# Mutational analysis of a nanobody designed against RsmD

The target is the bacterial 16S rRNA (guanine(966)-N(2))-methyltransferase RsmD.

Target sequence: MRVIAGTAKGRKLHPPTGSRVRPTADRVKEALFSSLTSRFGSFDGVNVLDLFSGSGGLGIEALSRGAKKVVFVDAHPESIALTQKNLALTGFTDQATVLKSDALKAIRQLSDNGTVFDLILIDPPYADKEVTTEALTLIVKSSLLSSSGVMAVETDNRFELPLPDTLSLANKRVYGDTATWLLECA

Starting nanobody, numbered sequentially: QVQLVESGGGLVQTGGSLRLSCAASGRPLSDYSMGWFRQAPGKEREFVSSINWNGDITFYANSVKGRFTISRDNAKNTVYLQMNSLKAEDTAVYYCAATPPDVVLVTPGVLKEYWGQGTQVTVSS

Folding the sequences together gives this model.
């Protein structure tokens, strides 16, 4: 697993230890970020929420491509340690906030602080559709997404993501057993 | 609202040691995760080290790992930074910061954070 583009291009990230979860293929990350680049034009000034950070791979890719700041959230201590290790490896520590928290608690805390994001990444472990649906609902209710912002949601390919009326589907792609959804304000 | 006061800075020779303290008042330090940052002349403030509310999780910038140790004593309402094997590059004003207990690494402006006024560390020859 490696950084695909930007200032840290080619850097190898530390993989999860003892995990059964294979890293999402570099082709999926490349396709996702190609779509995001087409939409944003540039990552300059983009604030990102990586809600289930894991290794930090998606949030770190955004930083490498020029994102301003990333907030990384994960409830699992091993994920937090791995995210921090990969931030140190890539040199992005001073552009990152890392929360050891469950996603719903973090959404409420960020909302209470008035924080708004241009890109929200939602890739929960085990493609859990209940967690995905709850997070999406709470993000909308909490106004965490900027008016020009995008949510990138990963699900398994069998899951039909229910969309609130306030969101519209910009793009959906399927890669084997995985679907990625780009959502924006309606 | 928590107030933070750093102390223990000073002048030290290369290879020497200093111990910085960050004393908290107004709120118990156990409500917070804590960090140390530094700012050298003409440079931006940079992360040095962090410790979560109960001390389970510590993190260090690559430039200080193995030389600096962060610790906390919640009963004394104080966080420490033990700095060993000091180098000229460690010369800076050192700041402590308090953040919500779930935060293990902070970038200013994302969540509410509180800062001390800083203590000067100068490493000579």
């Amino acid at each position: 697993m490696r950084v695909i583009a930007g200032t840290a291009k080619g850097r190898k990230l530390h993989p999860p230890t003892g995990s059964r979860v294979r890293p999402t293929a570099d082709r999926v990350k490349e396709a996702l970020f190609s779509s995001l680049t087409s939409r944003f034009g540039s990552f300059d000034g983009v604030n990102v929420l990586d809600l289930f950070s894991g290794s930090g791979g998606l949030g770190i890719e955004a930083l490498s491509r020029g994102a301003k700041k990333v907030v990384f959230v994960d409830a699992h201590p091993e994920s937090i340690a791995l995210t921090q290790k990969n931030l140190a490896l890539t040199g992005f520590t001073d552009q990152a906030t890392v929360l050891k928290s469950d996603a719903l608690k973090a959404i409420r805390q960020l909302s209470d602080n008035g924080t708004v994001f241009d890109l929200i990444l939602i890739d929960p472990p085990y493609a859990d559709k209940e967690v995905t649906t709850e997070a999406l609902t709470l993000i909308v209710k909490s106004s965490l997404l900027s008016s020009s912002g995008v949510m990138a949601v990963e699900t398994d390919n069998r899951f039909e993501l229910p969309l609130p009326d306030t969101l519209s589907l910009a793009n959906k792609r399927v890669y084997g057993d995985t679907a990625t959804w780009l959502l924006e304000c309606a | 609202q928590v107030q933070l006061v750093e102390s223990g800075g000073g002048l030290v020779q290369t290879g020497g040691s200093l111990r910085l303290s960050c004393a908290a008042s107004g709120r118990p330090l156990s409500d917070y995760s804590m960090g140390w940052f530094r700012q050298a002349p003409g440079k931006e403030r940079e992360f040095v080290s962090s410790i979560n509310w109960n001390g389970d999780i510590t993190f260090y910038a690559n430039s200080v790992k193995g030389r600096f140790t962060i610790s906390r004593d919640n009963a004394k309402n104080t966080v420490y930074l033990q700095m060993n094997s000091l180098k000229a590059e460690d010369t800076a004003v050192y700041y402590c910061a308090a953040t919500p207990p779930d935060v293990v690494l902070v970038t200013p402006g994302v969540l509410k954070e509180y800062w001390g006024q800083g203590t000067q560390v100068t490493v000579s020859s």

All structures and mutational effects described here are computed, not measured.

## Round 1: Phe59Trp and Asp102Gln

Relative to the starting sequence, Phe59Trp with Asp102Gln confers greatly diminished predicted binding. In CDR2, the larger Trp59 retains contact with target Gln84 but loses Ala88. In CDR3, Gln102 trades a salt bridge with target Lys105 for a hydrogen bond to Gln109. Framework Phe47 also loses its backbone hydrogen bond to target Asp94. Neither mutation can be blamed individually.

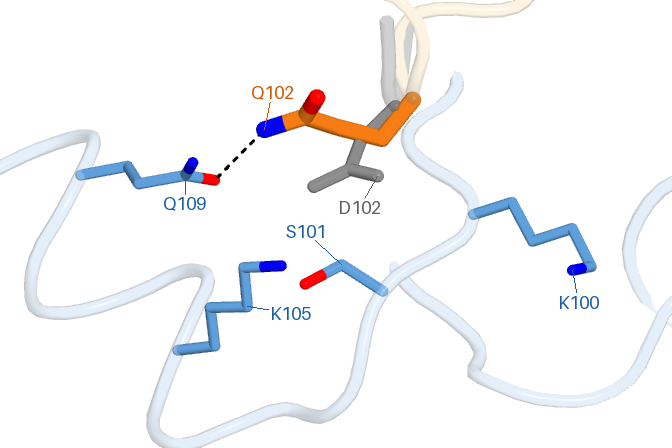
Asp102Gln, with the old side chain gray, the new one orange and target Lys100, Lys105 and Gln109 blue. The close-ups each come from a single predicted structure, whose polar contacts are dashed; some don't hold up in repeat predictions, and the text doesn't count them.

## Round 2: Asp102Asn

The Asp102Asn variant is predicted to bind better than the parent sequence, and replaces it. Asn102 keeps the main-chain hydrogen bond with target Lys100 and exchanges the Lys105 salt bridge for a bond to target Gln109. A neutral amide may be cheaper to desolvate than a carboxylate. Gln102 makes the same bonds, so the loss in round 1 may reflect Trp59 or glutamine's extra length.

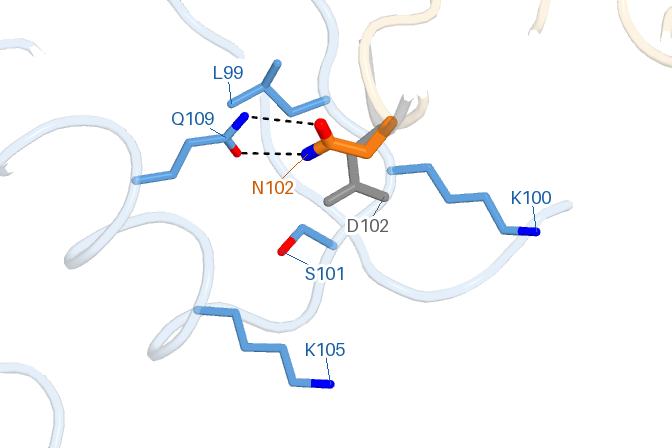
Asp102Asn beside target Lys100, Lys105 and Gln109.

## Round 3: Asn102Tyr

The modelled Asn102Tyr complex is much weaker than that of the parent sequence. Tyr102 forms neither of asparagine's hydrogen bonds and only grazes target Ser101 and Gln109, while binder Leu111 loses contact with Gln109. The ring appears too bulky for this polar site.

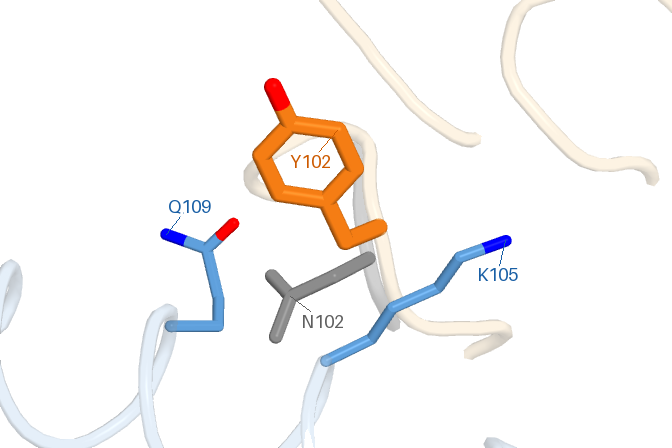
Asn102Tyr near target Lys105 and Gln109, with the old binder superposed on the new pose.

## Round 4: Val110Ile

With Val110Ile in CDR3, predicted binding stays about level with the parent sequence. Like valine, Ile110 rests against target Val71 and Thr97, with backbone hydrogen bonds to Asn113 and Thr115. It also reaches target Lys69, to no evident benefit, and valine is retained.

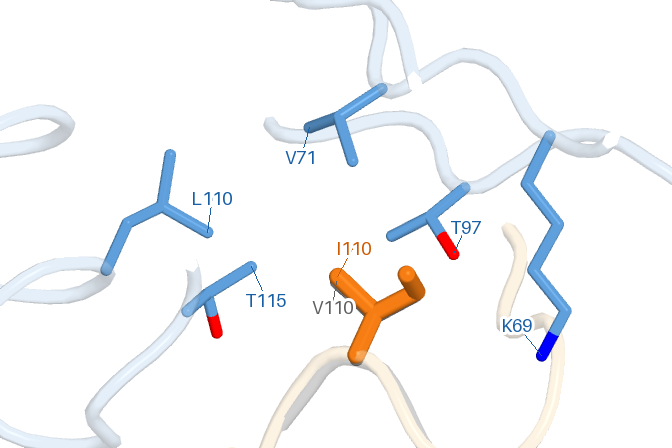
Val110Ile among target Lys69, Val71, Thr97 and Thr115.

## Round 5: Leu105Pro and Val106Glu

Leu105Pro with Val106Glu sharply reduces predicted binding relative to the parent sequence. In CDR3, Leu105 normally contacts target Thr93, Ala96 and Val98 and pairs with the Val98 backbone, whereas Val106 is peripheral. The variant has no reliable placement. Proline lacks an amide hydrogen and could disrupt strand pairing, although the glutamate may contribute.

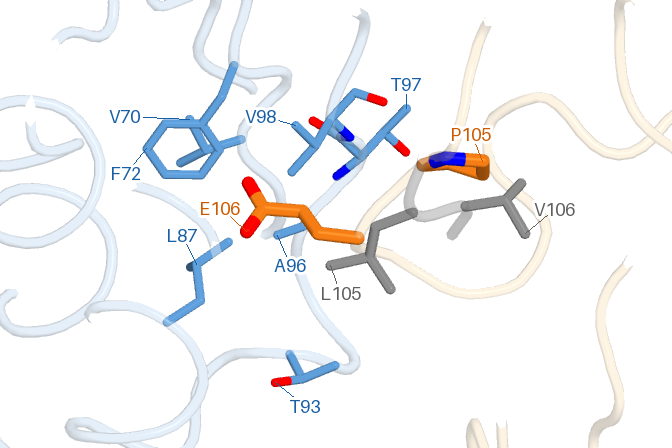
Leu105Pro and Val106Glu, superposed on the earlier pose, near target Thr93, Ala96, Thr97 and Val98.

## Round 6: Val104Ile and Leu111Asn

The Val104Ile/Leu111Asn variant is predicted to bind far worse than the parent sequence. Both sites lie in CDR3, where Val104 meets target Ile80 and Val98, and Leu111 sits among target Leu99, Gln109, Leu110 and Asn113. No dependable pose emerges. Placing a polar amide against two leucines is the likelier cause, since the other mutation is conservative.

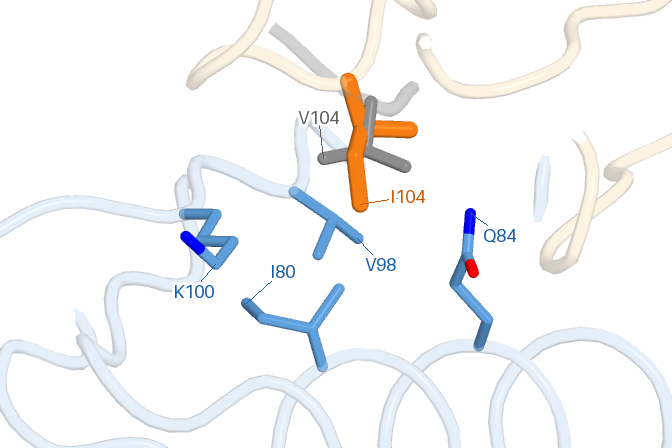
Val104Ile near target Ile80, Gln84, Val98 and Lys100.

## Round 7: Leu105Gly and Thr107Asn

The complex carrying Leu105Gly and Thr107Asn is computed to be much weaker than that of the parent sequence. Gly105 loses leucine's packing and its backbone bond to target Val98. In CDR3, Asn107 still hydrogen-bonds to target Ala96 and Thr97 but loses Lys69. Binder Phe47 also leaves target Thr93 and Asp94, suggesting that the leucine supports neighbouring contacts, though its effect is not isolated.

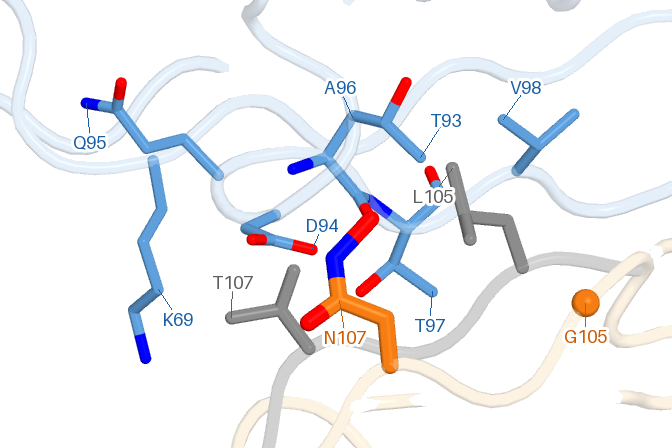
Leu105Gly and Thr107Asn beside target Lys69, Thr93, Ala96, Thr97 and Val98.

## Round 8: Ile57Tyr and Val104Ile

Introducing Ile57Tyr and Val104Ile gives a stronger predicted binder, which becomes the parent sequence. In CDR2, Ile57 only brushes target Gln84, whereas Tyr57 lies against Pro77, Ile80 and Lys100. Ile104 keeps valine's contacts and adds target Gln84 and Lys100. Both plausibly fill space between the target's helix and strand, so the credit cannot be divided. Tolerance of Ile104 here further implicates Asn111 in round 6.

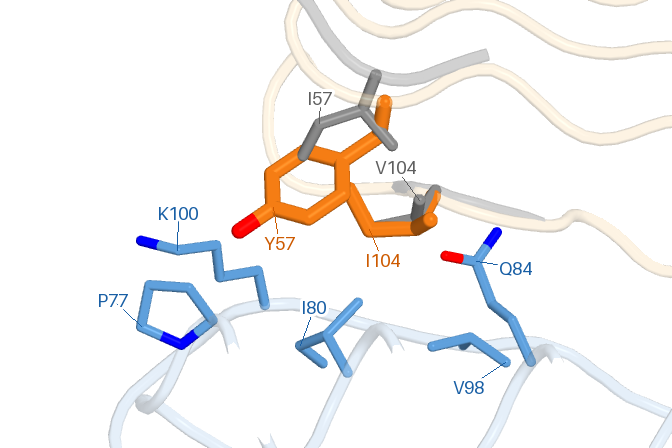
Ile57Tyr and Val104Ile against target Pro77, Ile80, Gln84, Val98 and Lys100.

## Round 9: Phe59His and Thr107Tyr

Compared with the parent sequence, Phe59His with Thr107Tyr confers diminished predicted binding. His59 hydrogen-bonds to target Thr93 but gives up Gln84 and Ala88. Tyr107 spreads over target Lys69 and Asp94 through Thr97, yet the backbone bonds from binder Phe47 to Asp94 and binder Pro108 to Lys69 disappear. The broader contact apparently fails to offset these losses.

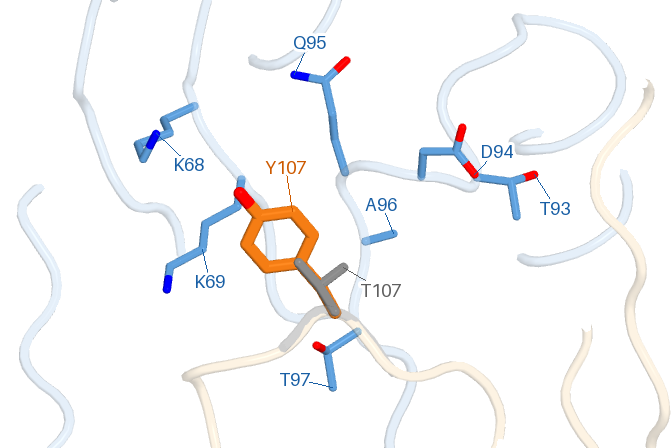
Thr107Tyr beside target Lys69, Asp94, Gln95, Ala96 and Thr97.

## Round 10: Tyr57Trp and Leu105Phe

The Tyr57Trp/Leu105Phe variant is predicted to bind far worse than the parent sequence. Trp57 keeps target Ile80 and Lys100 but loses Pro77. Phe105 makes no persistent target contact, and binder Phe47 again leaves target Thr93 and Asp94. A rigid ring may not fit the space that leucine occupies.

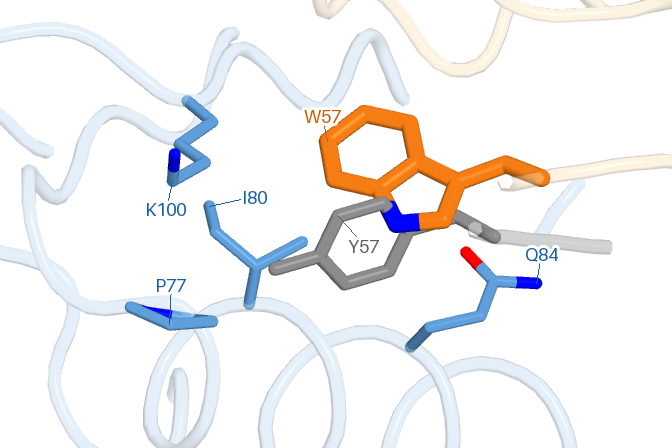
Tyr57Trp near target Pro77, Ile80 and Lys100.

## Round 11: Tyr57Trp and Phe59Thr

The modelled complex with Tyr57Trp and Phe59Thr is about as tight as that of the parent sequence, which is kept. Trp57 now covers target Pro77, Ile80 and Ala81, while Thr59 replaces aromatic packing with a hydrogen bond to target Gln84. The mutations may be neutral or may offset each other. The result points to Phe105 as the main liability in round 10.

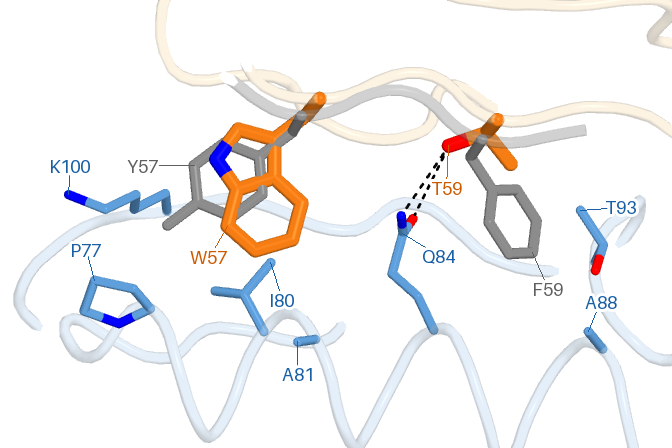
Tyr57Trp and Phe59Thr along target Pro77, Ile80, Ala81, Gln84 and Ala88.

## Round 12: Ile104Leu and Leu105Pro

With Ile104Leu and Leu105Pro, the nanobody becomes a much weaker predicted binder than the parent sequence. Both original residues pair with the backbone of target Val98, and the variant cannot be placed with confidence. This repeats the earlier result with Pro105, leaving the effect of Leu104 unresolved.

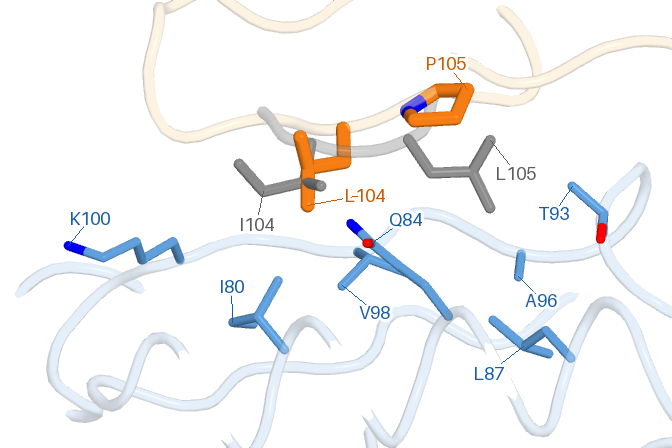
Ile104Leu and Leu105Pro near target Ile80, Thr93, Ala96 and Val98.

## Round 13: Ile104Asp

Ile104Asp alone greatly diminishes predicted binding relative to the parent sequence, and leaves the pose uncertain. A carboxylate is probably costly to bury against target Ile80 and Val98, even with Lys100 nearby.

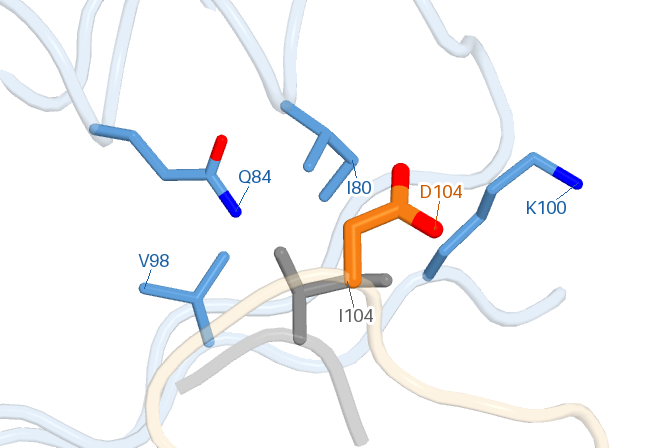
Ile104Asp among target Ile80, Gln84, Val98 and Lys100.

## Round 14: Pro100Leu

The Pro100Leu variant is expected to bind far worse than the parent sequence. In CDR3, Pro100 scarcely reaches target Gln109, whereas Leu100 contacts both Gln109 and Asn113. However, binder Tyr57 loses target Pro77 and Ile80, and Phe47 loses its bond to target Asp94. The proline may matter chiefly for loop shape.

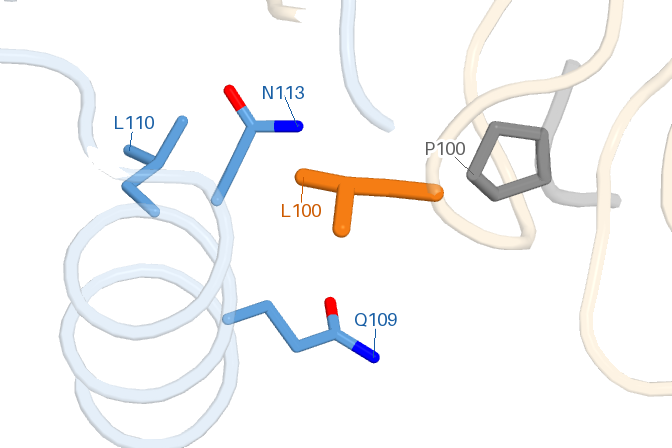
Pro100Leu beside target Gln109, Leu110 and Asn113.

## Round 15: Val106Glu and Pro108Tyr

The complex carrying Val106Glu and Pro108Tyr is computed to be far weaker than that of the parent sequence. The nanobody docks differently, with Glu106 forming a salt bridge to target Lys105 and a hydrogen bond to Gln109, away from valine's place near Ala96 and Thr97. Tyr108, in CDR3, loses proline's backbone bond to target Lys69 and finds no lasting partner. Either mutation could drive the rearrangement.

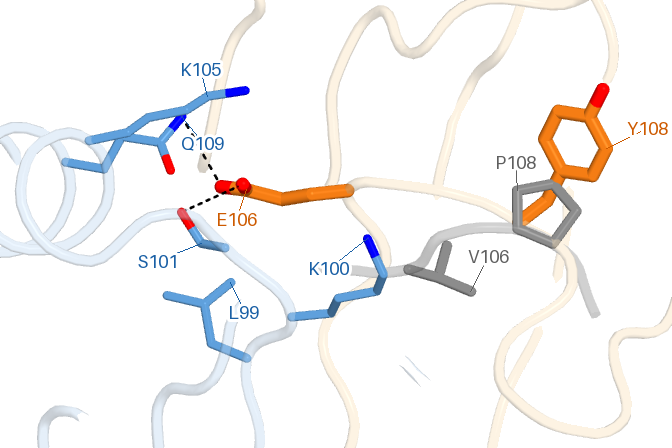
Val106Glu and Pro108Tyr, with target Lys100, Lys105 and Gln109 drawn and the old binder superposed on the new pose.

## Final design and interface preferences

The best design, from round 8, carries Ile57Tyr, Asp102Asn and Val104Ile. It has a confidently modelled interface and is predicted to bind far better than the starting nanobody.

Final sequence: QVQLVESGGGLVQTGGSLRLSCAASGRPLSDYSMGWFRQAPGKEREFVSSINWNGDYTFYANSVKGRFTISRDNAKNTVYLQMNSLKAEDTAVYYCAATPPNVILVTPGVLKEYWGQGTQVTVSS

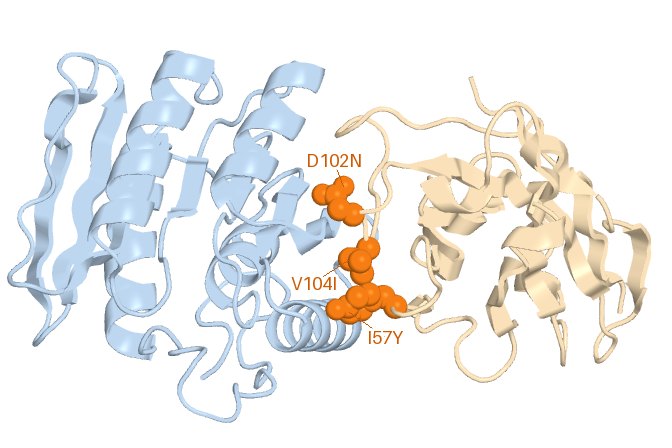
The final complex, with the target pale blue, the binder pale orange and mutated side chains as orange spheres.

The predictions favor a CDR3 that pairs with the target strand spanning Ala96 to Lys100. On the binder, they favor a small neutral amide at 102, a branched aliphatic residue at 104, leucine at 105 and 111, valine or isoleucine at 110, and retention of Thr107. An aromatic at 57 suits the helix bearing target Pro77 and Ile80, while position 59 accepts phenylalanine, or threonine alongside Trp57.

They disfavor charge at 104, tyrosine at 102 and replacement of Pro100 with leucine. On evidence from paired mutations, they also disfavor proline, glycine or phenylalanine at 105, asparagine at 111, and Glu106 with Tyr108. Added contacts appear to help only when the backbone pairing and surrounding packing survive.